# A Minibinder on the Helical Surface of Avd

The target is Avd, a bacterial protein from a diversity-generating retroelement, a genetic system that diversifies selected genes through error-prone reverse transcription. The binder is a minibinder of 82 residues. Structures and binding outcomes alike are computed from modelled complexes; nothing here has been measured.

Target, Avd: MAESPIFVKTYDLLQWLVPRTLKFPREHRFVLATRIQTRAFDLQRALLFAAKASSARDTAQALQRADVELAELRLNLRLALDLTVLDARGYAHVARLTDEVGKLLGGWQRTLAH

Starting binder: SEIEEELEKVKELVAKSKKNPEARELAEELVEQRERLIAKVVKEFVEDGLDDEEEIEELEEAIEVLLRLLRYDLERLIAAFQ

Here is the predicted structure of the unmutated complex.
């Protein structure tokens, strides 16, 4: 479970992103950093539930939740860029990490589409 | 301390998760991942320097946040297997 590519890439995302949010300027820790942290860990938890689900229906539901969490995470990362809390290089890096997770998530969802 | 309080709550939830094998497996995975992340955060704070009280307080706050988020994850996980 932890060895499959989507979990490896999700941990890579968390490992890079979460420490940076803990060092955000104090004015951005209460709302912005918290939202990013929560969405990132909710994404990981949704993927874990998808892996342990007992039916294709429950798997698909958990993956849809993961998809929503990833979308919310991307919105907050763009806000962090717009507020200059993340610089352009940091945003580009985390965008690549979220894109990798998104590709694997979409692939998993397609295996359930039929 | 705040860290000690959150750690005790986490320990209670881990023990509670052992009542269901699927919950236990997921809880062990979350704890392992979070321990590695905390270790990385501590290493980064130490490398940046812990020269005054404010810097030490920042590290303590970061650890508390990560433990609180772990507690939240464990609560949601256990609730899902009730």
């Amino acid at each position: 479970m932890a060895e499959s590519p989507i979990f490896v890439k999700t941990y890579d995302l968390l490992q890079w992103l979460v420490p940076r949010t803990l060092k955000f300027p104090r004015e951005h820790r209460f709302v912005l950093a918290t939202r990013i942290q929560t969405r990132a860990f909710d994404l990981q938890r949704a993927l874990l539930f998808a892996a342990k689900a007992s039916s294709a229906r429950d798997t698909a539901q958990a993956l849809q939740r993961a998809d929503v969490e990833l979308a919310e995470l991307r919105l907050n990362l763009r806000l962090a860029l717009d507020l200059t809390v993340l610089d352009a290089r940091g945003y580009a890096h985390v965008a690549r990490l979220t894109d990798e997770v998104g590709k694997l998530l979409g692939g998993w969802q397609r295996t359930l589409a039929h | 301390s705040e860290i000690e309080e959150e750690l005790e709550k986490v320990k209670e939830l881990v023990a509670k998760s052992k009542k269901n094998p699927e919950a236990r497996e997921l809880a062990e995975e979350l704890v392992e991942q979070r321990e590695r992340l905390i270790a990385k955060v501590v290493k980064e704070f130490v490398e940046d320097g812990l020269d005054d009280e404010e810097e030490i307080e920042e590290l303590e706050e970061a650890i508390e946040v990560l433990l609180r988020l772990l507690r939240y994850d464990l609560e949601r996980l256990i609730a899902a297997f009730q």

The site is almost entirely helical. Its greasy part includes the target's L14, V18, P19, L22, F41, L48 and F49, with Y11 at one edge. Around these lie the basic residues K23, R26, R29, R45 and K52, and the acidic D42. The binder answers with its helices 2 and 3. In the starting model, helix 2 places L26, L30, L37 and V41 against the greasy surface, while helix 3 adds A62, V65, L66, L69, A80 and F81. Acidic binder residues pair with the basic ones: E25 with K52, D48 with K23, E58 with R26 and R29, E61 with R26, and D73 with R45.

Each design below is compared with the template, meaning the best design so far.

## 1. L26V with L66F

This design shortens a leucine on helix 2 and puts an aromatic ring on helix 3. The L26V, L66F variant's predicted grip on the target is looser than before, so the template stays. L26 packs on the target's L48, F49 and K52; V26 loses F49. F66 reaches V18 and F41 as well as L22, the old partner of L66. The smaller valine may fill its place less well, but the substitutions came together and the fault cannot be assigned.

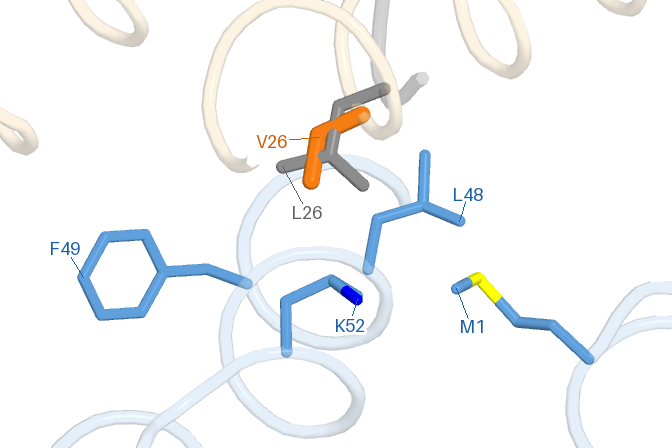
L26V, with the old side chain in gray, the new one in orange and the target's residues, including L48, F49 and K52, in blue. Dashes in these pictures mark polar contacts in a single prediction; the text follows the consensus of the predictions, so the two can differ.

## 2. F45V

Helix 2 carries F45, which the substitution trims to valine. Scoring F45V suggests much poorer binding to the target, and the template is kept. F45 lies against the target's K23, covering the chain of that lysine with its ring. With V45 the model settles on no reliable placement, so no new contact can be read. Valine's smaller surface probably covers K23 less well.

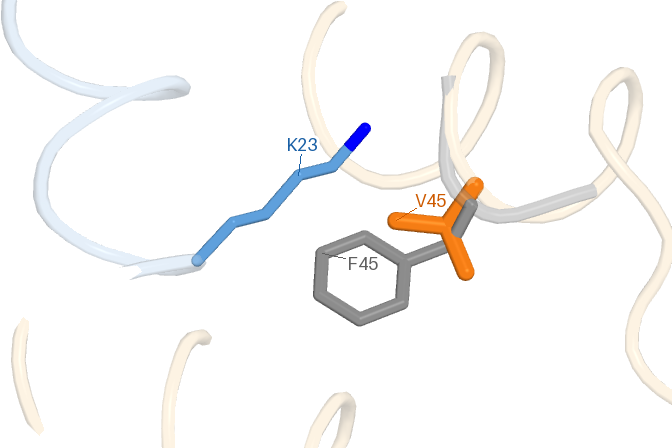
F45V beside the target's K23.

## 3. R34K with R76L

Here one arginine on helix 2 becomes lysine and another on helix 3 becomes leucine. The way I see it, R34K with R76L is a heavy predicted loss for binding; the template is unchanged. R34 packs on the target's F41, and R76 lies along R45 despite their like charges. The variant has no trustworthy modelled pose. Lysine keeps the charge of R34 but not its flat, broad end group, which may matter against an aromatic ring. The share of each substitution is unknown.

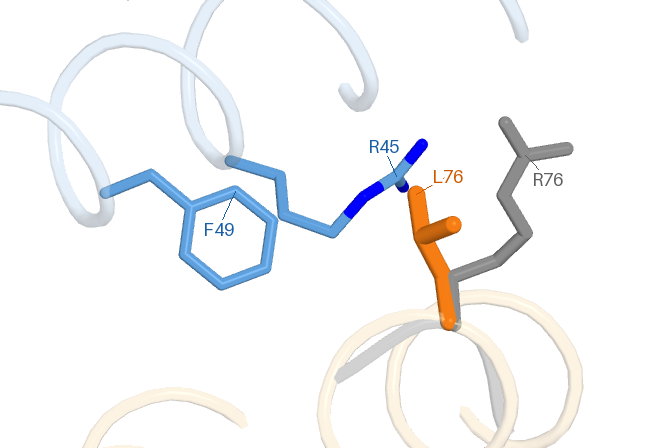
R76L near the target's R45 and F49, with the variant laid onto the earlier design's pose.

## 4. R36K with F45R

Both substitutions fall on helix 2, and both new residues are basic. The R36K, F45R variant's grip on the target is predicted to be tighter than before, and it becomes the template. R36 makes only slight contact with the target's Y11, whereas K36 packs against it. R45 still lies along K23, now with like charges close together. That repulsion should be unfavorable, so the gain may owe something to K36, though the pair was never separated. Nearby, E29 now packs on L48, while V41 gives up L22.

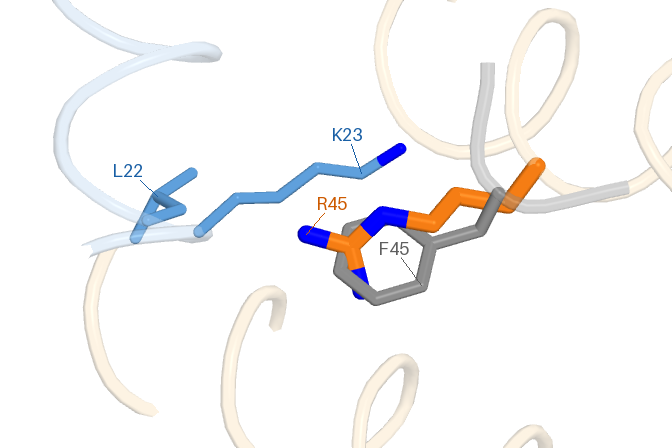
F45R beside the target's L22 and K23.

## 5. E61N with D73S

Two acidic residues of helix 3 become small, neutral, polar ones. Scoring E61N with D73S suggests far poorer binding to the target, and the template stands. E61 forms a salt bridge with the target's R26; N61 finds no lasting partner. D73 pairs with R45, though it sits near the acidic D42; S73 instead packs on Y11 and hydrogen-bonds to it. L37 and V41 also lose contacts, with V18 and P19. Losing negative charge opposite arginines is a likely cause, shared in unknown proportion.

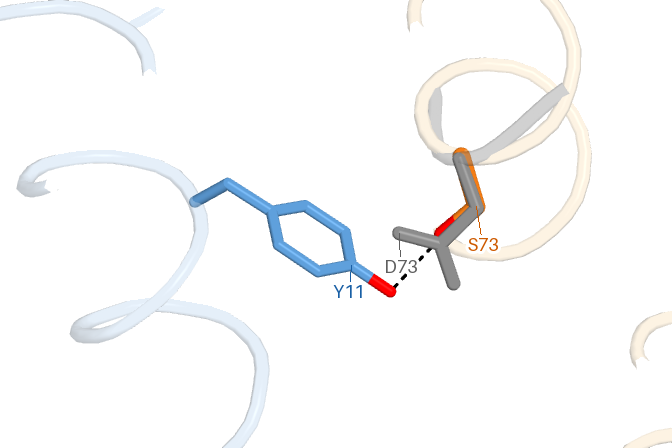
D73S near the target's Y11, with the old binder laid onto the new pose.

## 6. E58W

An acidic residue on helix 3 gives way to the largest aromatic one. As I see it, E58W is a predicted loss for binding, and the template is retained. E58 forms salt bridges with the target's R26 and R29. W58 packs on L22 and K23 instead, and its side chain hydrogen-bonds to the backbone of L22. Elsewhere Q33 loses Y11, L37 loses P19 and R45 loses K23. The new packing apparently does not repay the lost charge pairing.

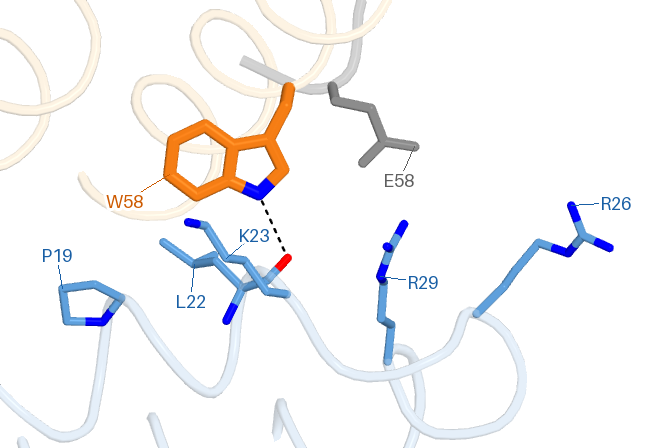
E58W among the target's P19, L22, K23, R26 and R29.

## 7. L37Y with Y72F and F81Y

These substitutions add a hydroxyl at 37 and 81 and remove one at 72. The triple variant's predicted grip on the target is much looser than before; the template does not change. On helix 2, L37 packs on the target's V18, P19 and F41. On helix 3, Y72 only grazes D42 and R45, while F81 packs on F49. The new model gives no dependable pose. A bulkier, more polar residue at 37 may suit that greasy pocket poorly, but the changes were not tested apart.

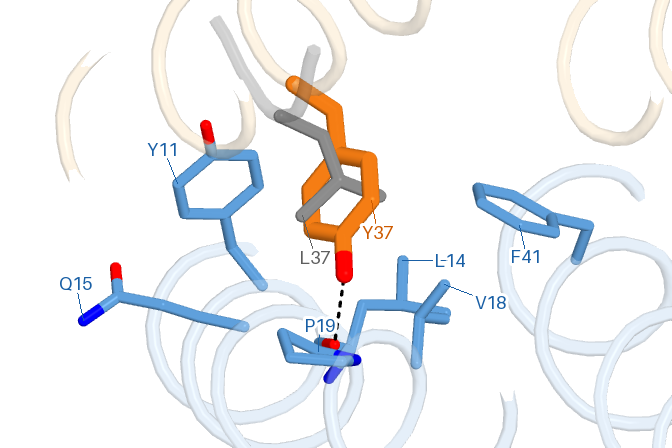
L37Y among the target's Y11, L14, Q15, V18, P19 and F41.

## 8. V41I

On helix 2, V41 grows by a single carbon. Scoring V41I suggests far poorer binding to the target, leaving the template in place. I41 packs on the target's P19 just as V41 does. What disappears is nearby: R45 no longer packs on K23, and D48 loses its salt bridge to the same lysine. The extra bulk perhaps shifts this end of the helix slightly, at the expense of its neighbors.

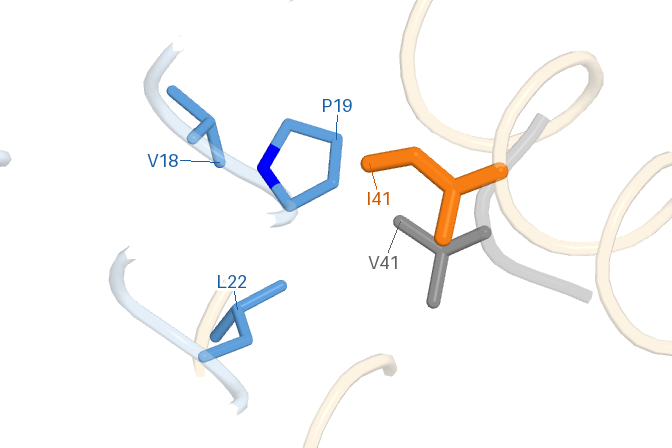
V41I beside the target's V18, P19 and L22.

## 9. K36R

This substitution on helix 2 exchanges one basic side chain for another. The way I see it, K36R is a non-event for predicted binding, and the template carries on with K36. Both K36 and R36 pack on the target's Y11. A long, positively charged chain is present either way, which plausibly explains the lack of difference.

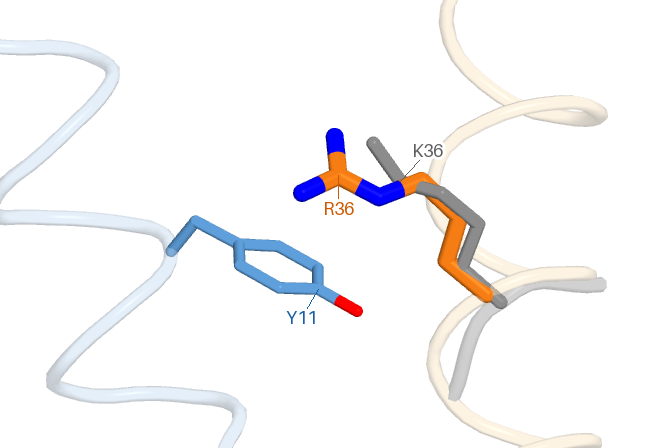
K36R against the target's Y11.

## 10. A80S

Near the end of helix 3, a small alanine gains a hydroxyl. The A80S variant's predicted grip on the target is no tighter or looser than before, and the template keeps A80. Both residues pack on the target's F49. E61 adds a salt bridge to R29 in the new model, without visible benefit. Serine is nearly as small as alanine, so it probably fits the same space.

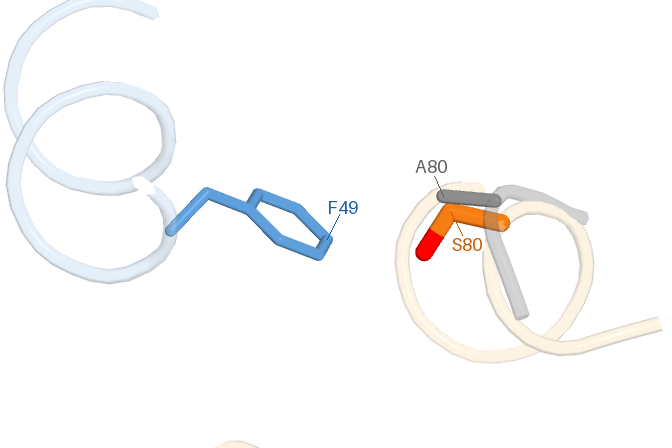
A80S against the target's F49.

## 11. D73L with R76E

On helix 3, an acidic residue becomes greasy and a basic one becomes acidic. Scoring D73L with R76E suggests far poorer binding to the target, so the template remains. D73 forms a salt bridge with the target's R45, and R76 packs along that same arginine. The variant yields no reliable pose. E76 could in principle attract R45, but leucine at 73 cannot pair with it, and that loss may weigh more. The two effects remain entangled.

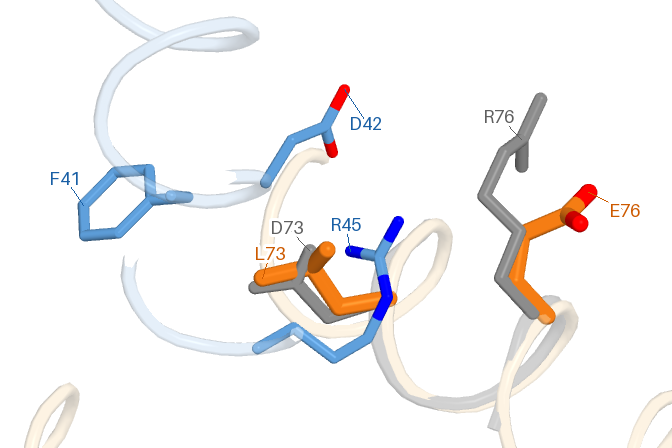
D73L and R76E near the target's F41, D42 and R45, with the variant laid onto the earlier design's pose.

## 12. E29Y with Q33T and R45Y

All these changes lie on helix 2, which gains two tyrosines and a threonine. To my reading, E29Y with Q33T and R45Y is a severe predicted loss for binding; the template is kept. The direct contacts survive: position 29 still packs on the target's L48, 33 on Y11 and 45 on K23. L37, however, loses V18 and P19. The added aromatic bulk may disturb how the helix sits, but no single substitution can be blamed.

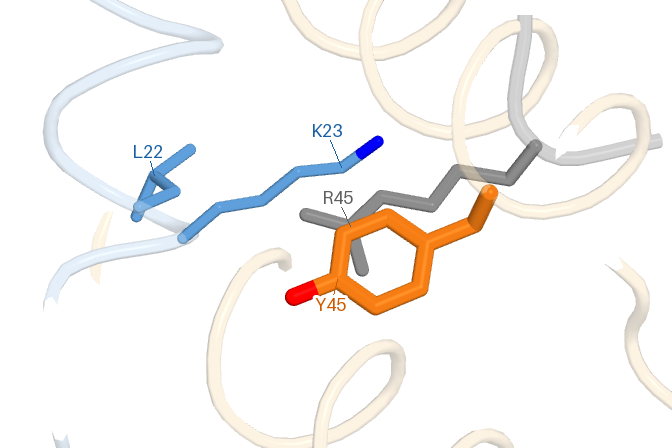
R45Y beside the target's L22 and K23.

## 13. V41T with Y72A

Helix 2 gains a hydroxyl at 41, and helix 3 loses an aromatic ring at 72. The V41T, Y72A variant's predicted grip on the target is much looser than before, and the template holds. V41 packs on the target's P19, while T41 only skims P19 and L22. Y72 touches D42 and R45 lightly, and A72 has no lasting contact. L37 also drops V18 and P19. A polar group on this greasy patch is a plausible culprit, though Y72A is not excluded.

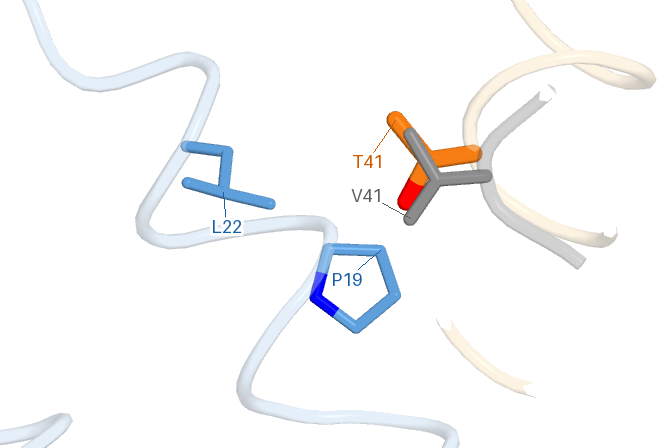
V41T beside the target's P19 and L22.

## 14. E22R with F81I

An acidic residue at the start of helix 2 becomes basic, and a phenylalanine at the end of helix 3 becomes isoleucine. Scoring E22R with F81I suggests poorer binding to the target, and the template stays put. E22 lies lightly against the target's K52; R22 packs on F49. I81 still packs on F49, as F81 does. Putting positive charge near K52 is probably unhelpful, and isoleucine lacks the aromatic ring; which matters more is unresolved.

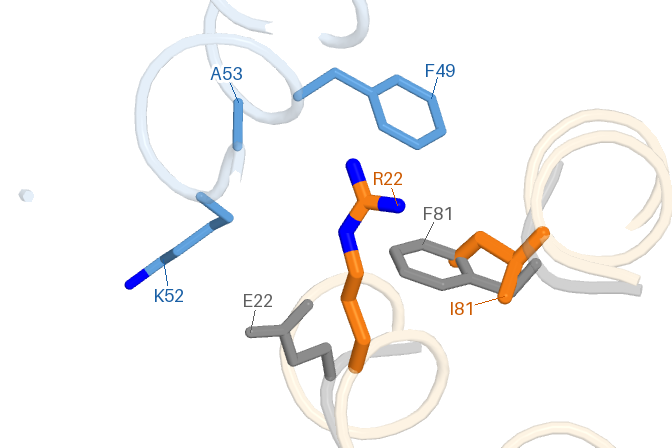
E22R and F81I near the target's F49, K52 and A53.

## 15. L26I

Position 26 on helix 2 receives leucine's branched isomer. The way I see it, L26I is a gain for predicted binding, and it enters the template. I26 keeps the packing of L26 on the target's L48, F49 and K52, and L77 on helix 3 now packs on F49 too. Isoleucine matches leucine in size and greasiness, so the difference likely lies in shape.

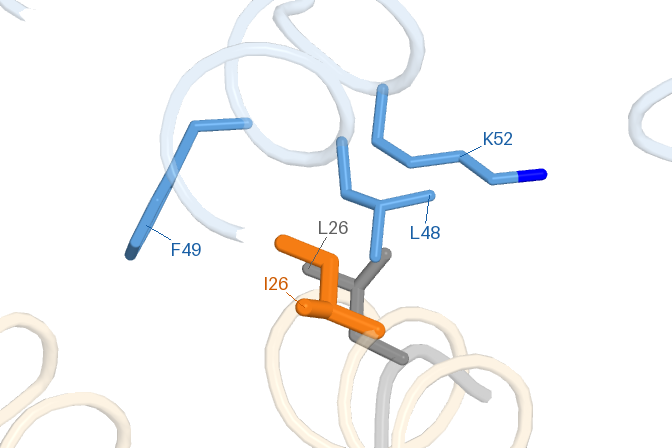
L26I against the target's L48, F49 and K52.

## 16. A62M

On helix 3, a small alanine becomes a long, flexible methionine. The A62M variant's predicted grip on the target is far looser than before, and the template is untouched. A62 packs on the target's L22; M62 does so too, and adds K23. The contacts alone therefore do not explain the loss. Crowding where the helix lies close to the target is a reasonable guess.

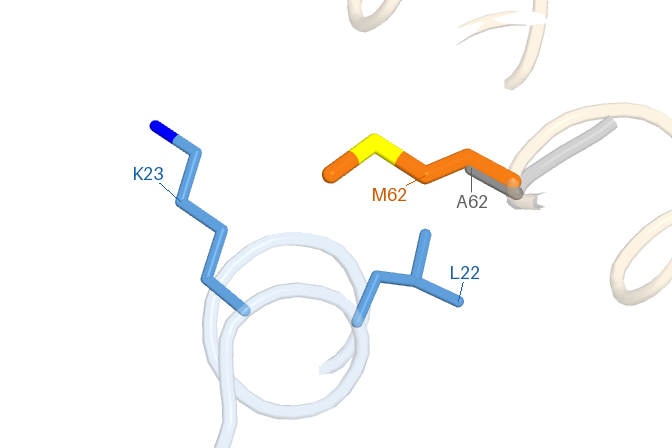
A62M beside the target's L22 and K23.

## 17. R24A with Q33T and L77V

Helix 2 changes at 24 and 33, and helix 3 at 77. Scoring R24A with Q33T and L77V suggests better binding to the target, and the trio joins the template. Position 24 has no lasting target contact before or after. Q33 packs on the target's Y11; T33 packs on Y11 and Q44 and hydrogen-bonds to Q44. V77 keeps F49 and adds R45, while K40 gains P19. The new polar partnership at Q44 may help, but the credit stays shared.

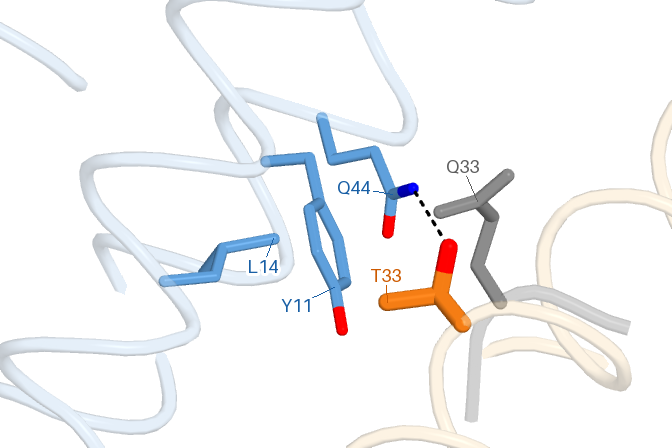
Q33T near the target's Y11, L14 and Q44.

## 18. Y72R

A tyrosine at the rim of helix 3 becomes arginine. In my view, Y72R is a non-event for predicted binding, and the template keeps Y72. Y72 only brushes the target's D42 and R45, and R72 makes no steady contact. V77 loses its packing on R45. Since the original touch was so light, little was probably at stake.

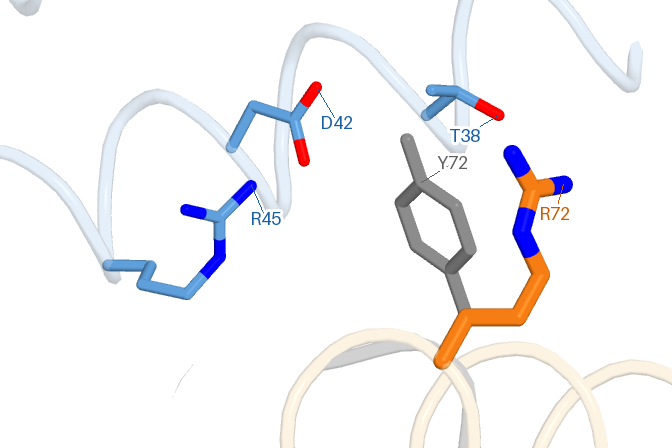
Y72R near the target's T38, D42 and R45.

## The final design

The best design overall is the template after the seventeenth design, carrying R24A, L26I, Q33T, R36K, F45R and L77V. It is predicted to bind far better than the starting binder, with a confidently modelled interface.

Final binder: SEIEEELEKVKELVAKSKKNPEAAEIAEELVETREKLIAKVVKERVEDGLDDEEEIEELEEAIEVLLRLLRYDLERVIAAFQ

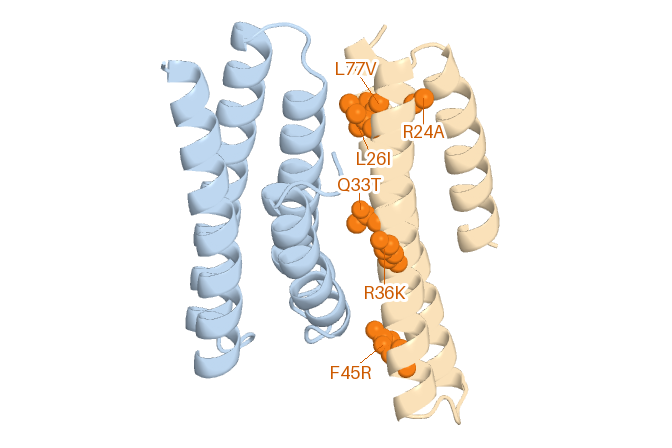
The whole final complex, with the target in pale blue, the binder in pale orange and the side chains that differ from the start as orange spheres.

## What this target wants from a binder

The predictions favor a greasy core of closely fitted side chains. At 26, isoleucine is preferred to leucine against L48, F49 and K52. Position 41 favors valine against P19: one added carbon is costly, and threonine fares badly, though alongside Y72A. Position 62 wants to stay small beside L22. Leucine at 37 looks worth keeping, but its only replacement came with other changes.

Around that core, the basic target residues call for acidic partners. E58 is the clearest case, since tryptophan there is predicted to be worse on its own. E61 and D73 point the same way for R26 and R45, with less certainty because their substitutions were always combined with others. D48, paired with K23, was never changed.

Some positions are more permissive. Lysine and arginine serve equally at 36 beside Y11, alanine and serine at 80 against F49, and tyrosine and arginine at 72. Threonine at 33 can work and offers Q44 a polar partner. Position 45 resists a simple rule: valine is predicted to be poor, while arginine appears in a better design despite its like charge near K23.

What to avoid, then, is extra bulk at 41 and 62, and the loss of negative charge at 58. A new contact is no guarantee either: W58 and M62 both gain packing, and both are predicted to weaken binding.